A methionine with a long, flexible, nonpolar side chain sits on a helix of endoribonuclease YbeY from the Microgenomates group, among lysines and an arginine. That helix and the neighbouring strands formed the site for a 77-residue minibinder.

Target sequence: MLNVLFKTDSHYTVNRPRVRAAISVVLTERKVKGDMEISVIIVGDRMMKSLNKKYRKLDKTTDVLSFPLHDTNYTTPFVDPPDGFLRLGDIVISYPCAVEEAGEENVFVDDKIDELVSHATLHLLGFHHEE

Starting binder: MLDYDKVLDEAEKIGKKILEENGFDEEAFMPPLMPILFYALQDDATEESVIKLVKKEAKKLVKEMKKNPIYEPYRIQ

In silico complex, binder last:
């Protein structure tokens, strides 16, 4: 079962069921088993710039950051039947960056958010081919 | 208005100290999580309230690390 915790600035609107579905598709395609928990956090560029500067050493905003909590393969010692949810980590998305990119690509913002969330979910699972 | 850079620095400092006091490598702290919780409190947030949440989350991390002694440090992608 997938549990997605959303935290959004009150000024932004996100299609939460659609985001949950996008994450679920990635987990299913990668054959991830067990009860999983992911946080999706929607922020503005001021907070994203501070995060990116602190943790990537890049003094600029970005569209998405992912923060894994466990090793990349989740074959940790407690994979043997945990009763609770395994927290995969956090996904942070800049809503203003998503809007800008959606406009540049001529897609809806929700389409862009699905793309960013799907990519970030792969990163939480340890698949990081692209930047 | 909060100074996010200052809050991020204080959060990292406090979180690392809590890990070290509990016998864990201070580099195991996951400081990016603390600013995210801070953002969720932005409308009513103060530096004091954010620091209180950071302490709570660092102690929660310590509990999880004690349950799984091979827990790897959080890494930024």
């Amino acid at each position: 079962m997938l549990n997605v915790l959303f935290k959004t600035d009150s000024h932004y609107t996100v299609n939460r069921p659609r985001v949950r579905a996008a994450i679920s598709v990635v987990l299913t395609e990668r054959k991830v088993k067990g009860d999983m928990e992911i946080s999706v956090i929607i922020v503005g560029d001021r907070m994203m710039k501070s995060l990116n500067k602190k943790y990537r050493k890049l003094d600029k905003t970005t569209d998405v950051l992912s923060f894994p909590l466990h090793d990349t393969n989740y074959t940790t010692p407690f994979v043997d039947p945990p009763d609770g949810f395994l927290r995969l980590g956090d996904i942070v998305i800049s809503y203003p960056c998503a809007v800008e990119e959606a406009g540049e690509e001529n897609v809806f913002v929700d389409d862009k958010i699905d793309e960013l969330v799907s990519h970030a979910t792969l990163h939480l699972l340890g698949f990081h081919h692209e930047e | 208005m909060l100074d996010y850079d200052k809050v991020l620095d204080e959060a990292e400092k406090i979180g690392k100290k809590i890990l070290e006091e509990n016998g864990f490598d201070e580099e195991a702290f996951m400081p990016p999580l603390m600013p995210i919780l801070f953002y969720a409190l932005q409308d009513d947030a103060t530096e004091e309230s954010v620091i209180k949440l950071v302490k709570k989350e660092a102690k929660k991390l310590v509990k999880e690390m004690k349950k799984n002694p091979i827990y790897e440090p959080y890494r930024i992608q």

Every structure and outcome here was computed by a predictive model, and none was measured in an experiment. Each variant was made from the running best and compared with it. Residues belong to the binder unless marked as the target's.

## Variant 1: Glu10, Pro31 and Leu53

Aspartate in place of Glu10, isoleucine in place of Pro31 and phenylalanine in place of Leu53 made predicted binding stronger. The starting binder could not be placed reliably on the target, but this variant could. Ile31, in helix 2, rested against target Leu69, while Asp10 in helix 1 and Phe53 in helix 3 made no lasting contact. Isoleucine offers a branched nonpolar surface and restores the backbone NH that proline lacks, a plausible benefit, though no mutation was tested alone. All three were carried forward.

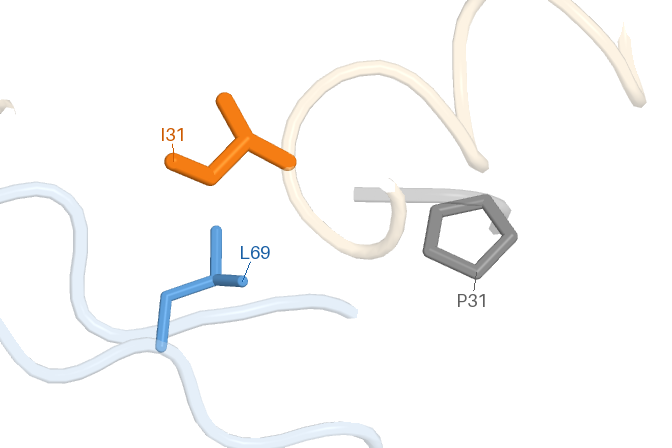
Isoleucine in place of Pro31 near target Leu69, with the old binder laid onto the new pose; close-ups show old side chains in gray, new ones in orange and target residues in blue. Dashes in these pictures mark polar contacts in a single prediction; a bond that most other predictions lack is treated as absent in the text.

## Variant 2: Met1, Asp5 and Pro73

With alanine in place of Met1 and tyrosine in place of both Asp5 and Pro73, predicted binding was essentially unchanged. Asp5, in helix 1, had formed a hydrogen bond to target Ser50 and a salt bridge with target Lys53. Tyr5 instead lay against target Ser50, Lys53 and Lys54, with a backbone hydrogen bond to the serine. Ala1 only grazed target Arg46, where methionine had packed, and position 73 remained uninvolved. The binder shifted, and Leu8 lost its contacts with target Ser50 and Lys54. Gains and losses may have cancelled, and the running best stood.

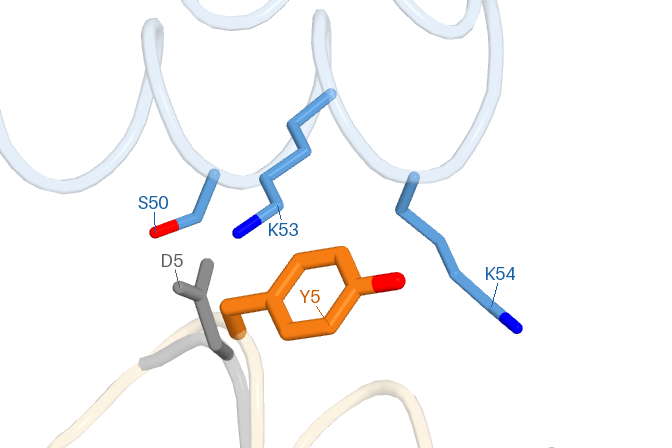
Tyrosine in place of Asp5, beside target Ser50, Lys53 and Lys54.

## Variant 3: Leu2 and Asp5

Glutamate in place of Leu2 and glutamine in place of Asp5 left predicted binding far weaker. Leu2 had made a backbone hydrogen bond to target Arg46, but the variant had no dependable pose and was dropped. Neutral glutamine cannot keep the salt bridge with target Lys53. Since neutral tyrosine had been tolerated there, however, the new charge at position 2 may have mattered too.

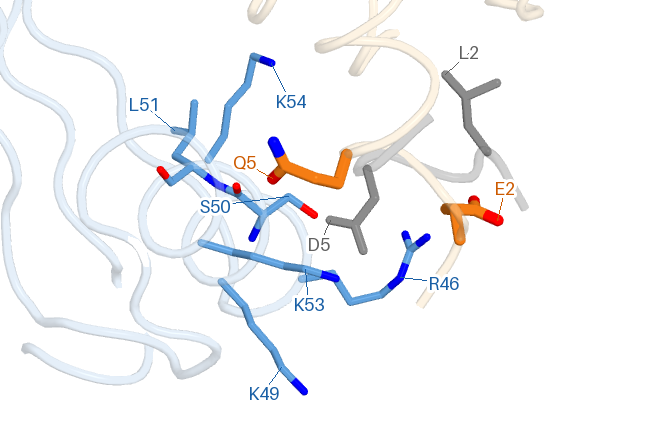
Glutamine in place of Asp5 and glutamate in place of Leu2, laid onto the earlier pose beside target Arg46, Ser50, Lys53 and Lys54.

## Variant 4: Glu12 and Tyr71

Tryptophan in place of Glu12 came with glutamine in place of Tyr71, and predicted binding was much weaker. Glu12, in helix 1, had both lain against target Lys54 and paired with its charge, whereas Tyr71, in helix 4, had no regular partner. The variant could not be positioned with confidence and was discarded. Trading a complementary charge for a bulky ring is the likelier cause, although Tyr71 could have supported the binder's fold.

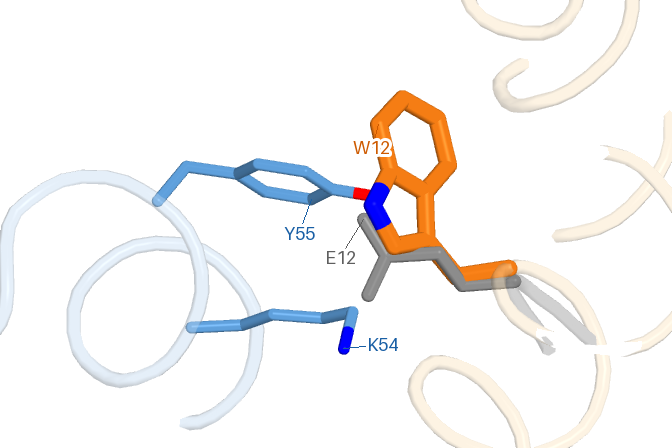
Tryptophan in place of Glu12, laid onto the earlier pose near target Lys54 and Tyr55.

## Variant 5: Asp5 and Met30

Glutamate in place of Asp5 and phenylalanine in place of Met30 gave weaker predicted binding. The pose became uncertain, and neither was kept. Met30, in helix 2, had fitted against target Tyr55 and Phe67, and a rigid ring may suit those aromatics less well than a flexible chain. Glutamate keeps aspartate's charge, but its extra length could have disturbed the bonds to target Ser50 and Lys53.

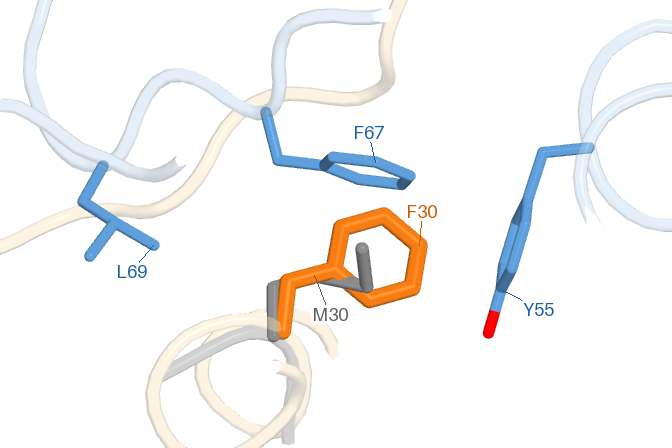
Phenylalanine in place of Met30, with target Tyr55, Phe67 and Leu69.

## Variant 6: Leu2, Leu41 and Tyr71

This variant had phenylalanine in place of Leu2, lysine in place of Leu41 and arginine in place of Tyr71, and its predicted binding was far weaker. No reliable pose emerged, so the running best remained. Leu41, in helix 2, had touched target Met47, and lysine would bring a charge into that nonpolar contact. That is a reasonable suspect, but Leu2, bonded through the backbone to target Arg46, and Tyr71 had each been mutated in an earlier steep loss.

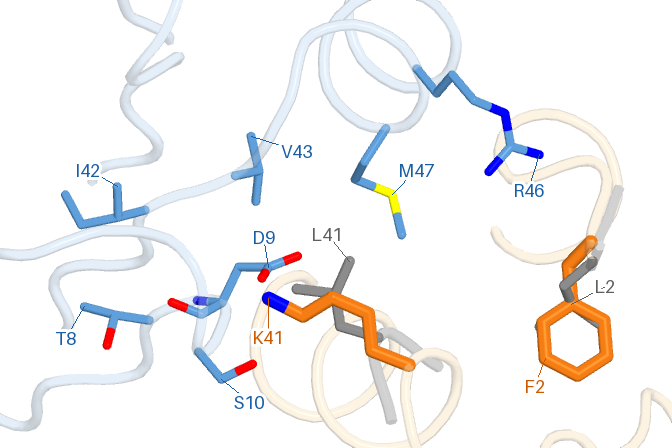
Lysine in place of Leu41 and phenylalanine in place of Leu2, laid onto the earlier pose among target residues including Asp9, Val43, Arg46 and Met47.

## Variant 7: Asp9 and Leu33

With tryptophan in place of Asp9 and histidine in place of Leu33, predicted binding became much weaker. Asp9 had formed a salt bridge with target Lys54, and Leu33 had nestled against target Tyr55 and Phe67. The variant lacked a trustworthy pose and was set aside. Either removing the charge or putting a polar ring against the aromatic patch could account for this.

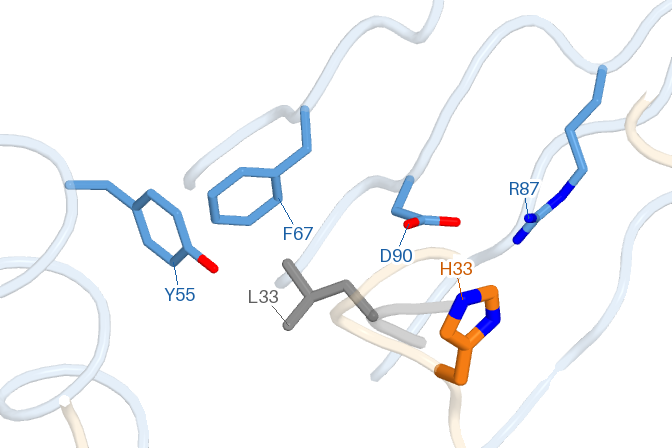
Histidine in place of Leu33, with target Tyr55, Phe67, Arg87 and Asp90.

## Variant 8: Ala40 and Ile51

Leucine in place of Ala40 and arginine in place of Ile51 produced stronger predicted binding. Ala40, in helix 2, had scarcely reached target Met47, whereas leucine packed against it. Position 51, in helix 3, had no consistent target contact before or after. Filling space beside the methionine with nonpolar bulk is the natural interpretation, though arginine's share is unknown. Both mutations joined the running best.

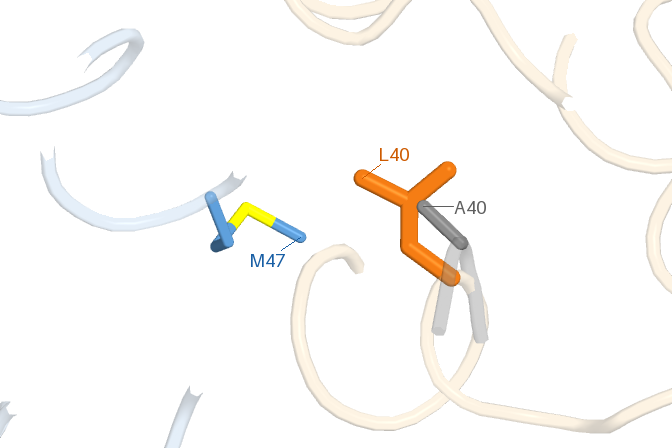
Leucine in place of Ala40, next to target Met47.

## Variant 9: Ile31 and Leu40

Proline in place of Ile31, together with lysine in place of Leu40, made predicted binding far weaker. The replaced residues had packed against target Leu69 and Met47, respectively, and without them no clear pose was found. This fits a need for nonpolar packing along helix 2, or an effect of proline on its backbone, without separating the two. Ile31 and Leu40 stayed.

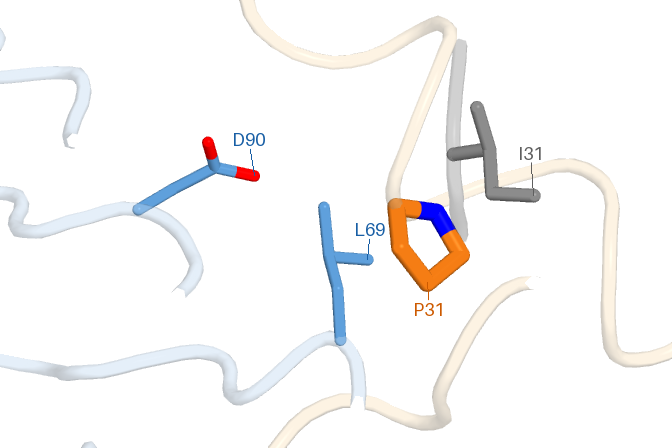
Proline in place of Ile31, laid onto the earlier pose near target Leu69 and Asp90.

## Variant 10: Glu27

Lysine in place of Glu27 was the only mutation, and predicted binding grew stronger. Neither side chain at this helix 2 position held a contact with the target, but Ile31 gained a backbone hydrogen bond to target Arg87. The charge reversal may have acted indirectly, by adjusting how the helix sat. Lys27 was carried forward.

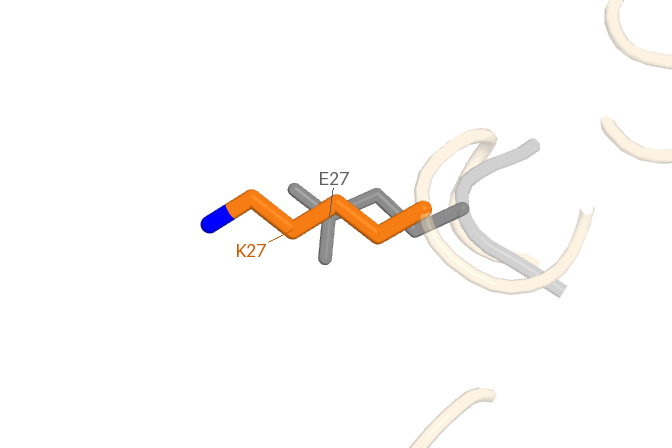
Lysine in place of Glu27, with no target residue near enough to draw.

## Variant 11: Lys52

Glutamate in place of Lys52 led to weaker predicted binding. This helix 3 position engaged the target in neither form, yet the binder moved. Met30 left target Phe67, Asn68 left target Pro82, and Ile31 lost its bond to target Arg87. The contacts do not reveal why the charge reversal caused this movement. Lys52 was retained.

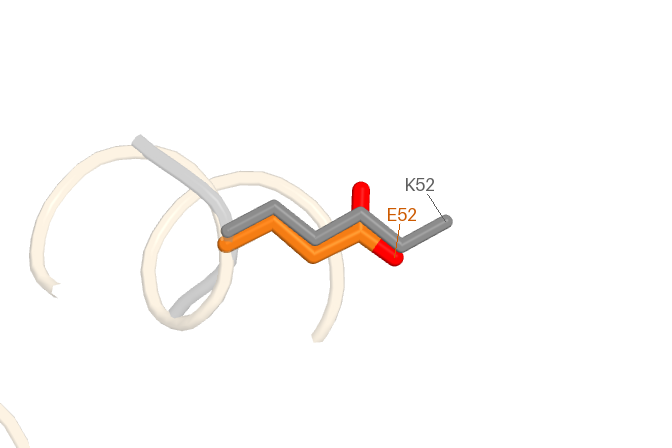
Glutamate in place of Lys52, with no target residue within drawing range.

## Variant 12: Ile70

With alanine in place of Ile70, predicted binding was weaker. Neither residue, in helix 4, had a persistent target partner. Still, the pose shifted, parting Met30 from target Tyr55 and Phe67 and breaking the bond from Ile31 to target Arg87. Isoleucine's bulk may have braced the binder's own structure, and it stayed in the running best.

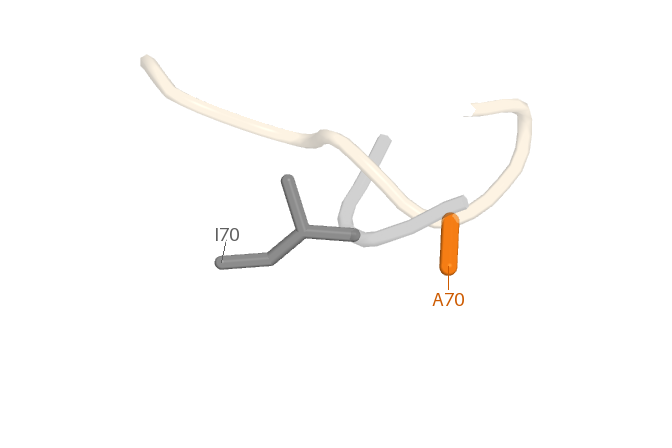
Alanine in place of Ile70, with the old binder laid onto the new pose and no target residue close enough to show.

## Variant 13: Gln42 and Glu72

Glutamate in place of Gln42 and lysine in place of Glu72 resulted in weaker predicted binding. Gln42, in the loop after helix 2, had only brushed target Lys7, while Glu42 formed a salt bridge with it. In a shifted pose, Lys72 newly met target Phe78, and Tyr74 met target Pro68 and Leu69. Meanwhile Ile31, Met34 and Asn68 lost their respective contacts with target Arg87, Ser39 and Pro82. The new contacts apparently did not repay those losses, and the pair was not adopted.

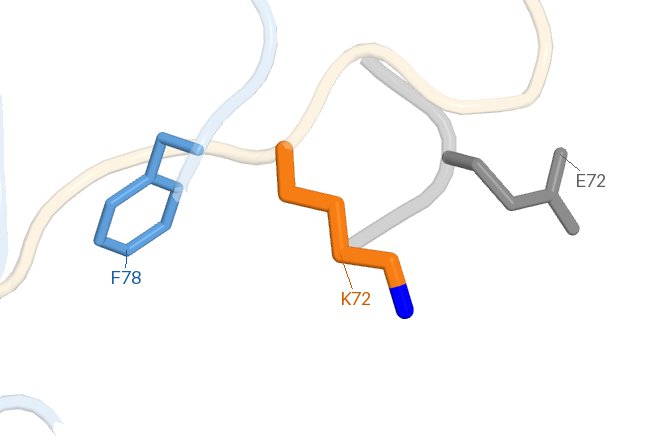
Lysine in place of Glu72 near target Phe78, with the old binder laid onto the new pose.

## Variant 14: Gln42 and Ile70

Pairing glutamate in place of Gln42 with alanine in place of Ile70 made predicted binding weaker. Glu42 again bridged to target Lys7, and Ala70 had no stable contact. The links from Ile31 to target Arg87 and from Asn68 to target Pro82 disappeared. Since Ala70 had been unfavorable alone, it probably outweighed any benefit from the salt bridge. The running best was unchanged.

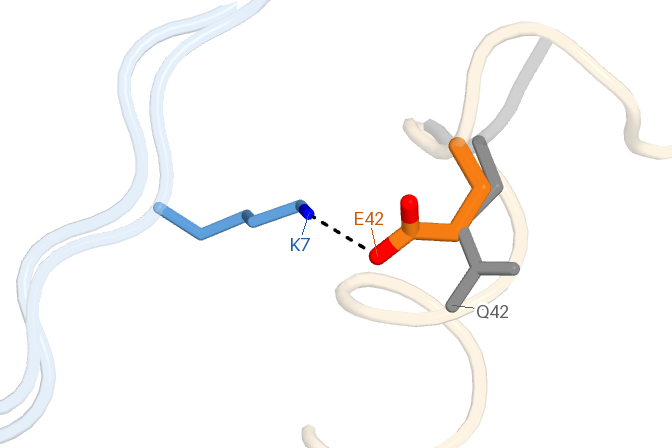
Glutamate in place of Gln42, beside target Lys7.

## Variant 15: Ile70 and Glu72

When alanine in place of Ile70 accompanied lysine in place of Glu72, predicted binding came out weaker. Neither original residue had held the target, and Lys72 merely skimmed target Leu69. Met34 gained a backbone hydrogen bond to target Asp90, but Ile31 and Asn68 let go of target Arg87 and Pro82. Lysine evidently did not make up for the shortened side chain at position 70, and both mutations were dropped.

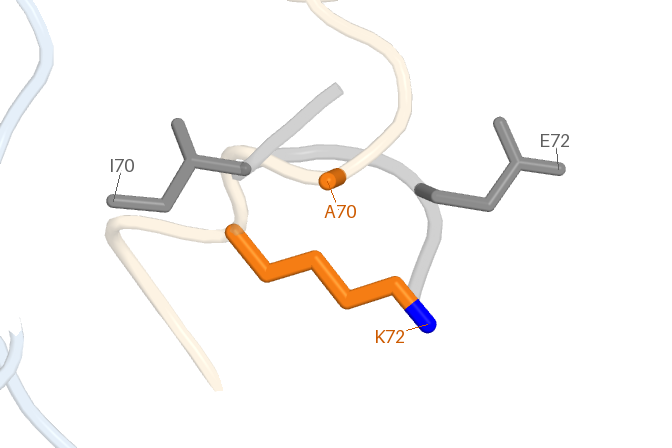
Alanine in place of Ile70 and lysine in place of Glu72, with the old binder laid onto the new pose and no target residue near enough to draw.

## Variant 16: Asp43 and Ile70

Glutamate in place of Asp43 plus alanine in place of Ile70 yielded weaker predicted binding. Either acid at loop position 43 made only glancing contact with target Ser10, and Ala70 just reached target Val79. The binder shifted, again separating Ile31 from target Arg87 and Asn68 from target Pro82. The resemblance to the other Ala70 variants points to that mutation, and this variant was also left behind.

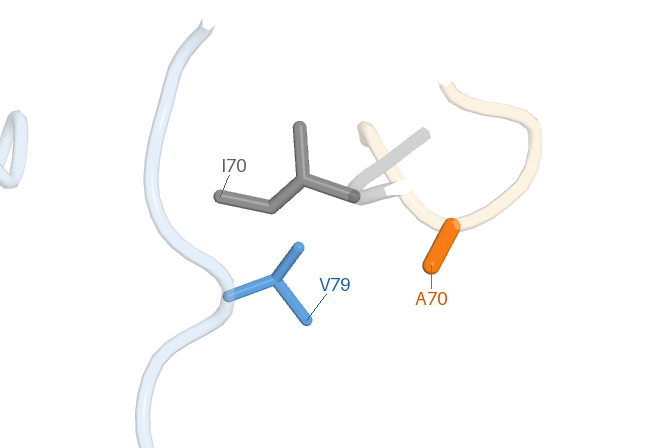
Alanine in place of Ile70, near target Val79.

## Variant 17: Pro32 and Gln42

With leucine in place of Pro32 and glutamate in place of Gln42, predicted binding was far stronger. Glu42 turned a faint contact with target Lys7 into a salt bridge, and Leu41 gained packing against target Asp9 and Val43, although Met34 lost target Ile41. Position 32 had no sustained target contact either way. Removing proline may have made helix 2 more regular and seated its far end better. Glu42 had not been enough alongside other mutations, and Leu32 was never tried alone, so the credit belongs to the pair. Both were kept.

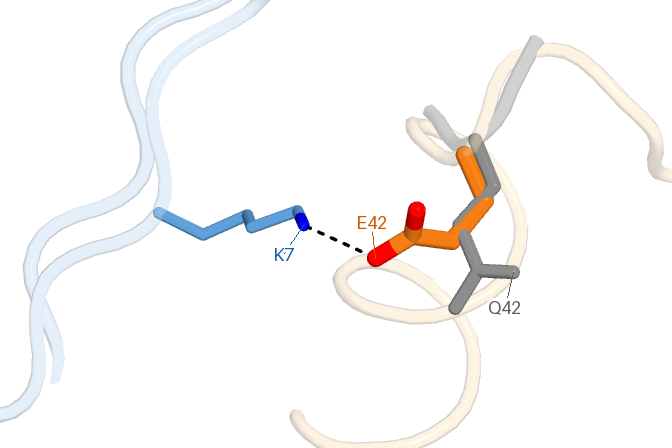
Glutamate in place of Gln42, shown with target Lys7.

## What the predictions favor

Variant 17 was the best design overall, with a confidently modelled interface and far stronger predicted binding than the start. It carried Asp10, Lys27, Ile31, Leu32, Leu40, Glu42, Arg51 and Phe53.

Final binder: MLDYDKVLDDAEKIGKKILEENGFDEKAFMILLMPILFYLLEDDATEESVRKFVKKEAKKLVKEMKKNPIYEPYRIQ

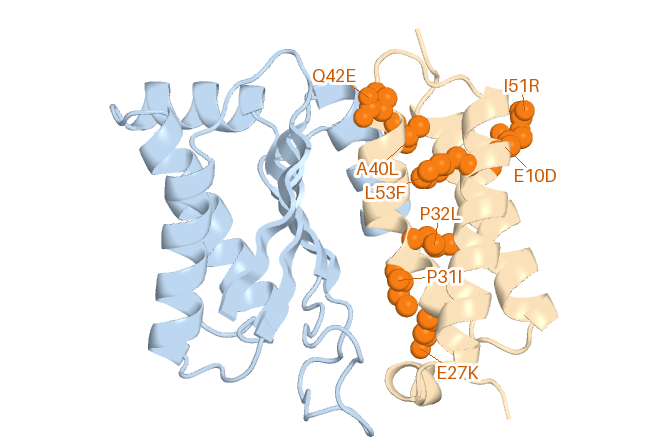
The whole final complex, with the target in pale blue, the binder in pale orange and side chains that differ from the start as orange spheres.

The predictions favor a nonpolar face along helix 2. Met30 and Leu33 covered target Tyr55 and Phe67, while Leu37 and Leu40 met target Met47. Met34, Phe38 and Leu41 extended this face across the target's strands, reaching its Ser39, Ile41 and Val43, respectively. Aliphatic residues at positions 31 and 32 each accompanied a gain when they replaced proline.

Around that face, the favored side chains are acids opposite the target's lysines: Asp5 for target Lys53, Asp9 and Glu12 for target Lys54, and Glu42 for target Lys7. Position 5 also accepted tyrosine in one combination. Met1, Leu2, Tyr4 and Leu8 completed the contact with the target's helix, and Tyr74 hydrogen-bonded to the backbone of target Leu69.

Away from the interface, single mutations favor lysine over glutamate at positions 27 and 52, and isoleucine over alanine at 70. With less certainty, because the mutations came in groups, the predictions argue against bulky aromatics at 9, 12 and 30, proline at 31 and 32, and polar or charged side chains at 2, 33, 40 and 41.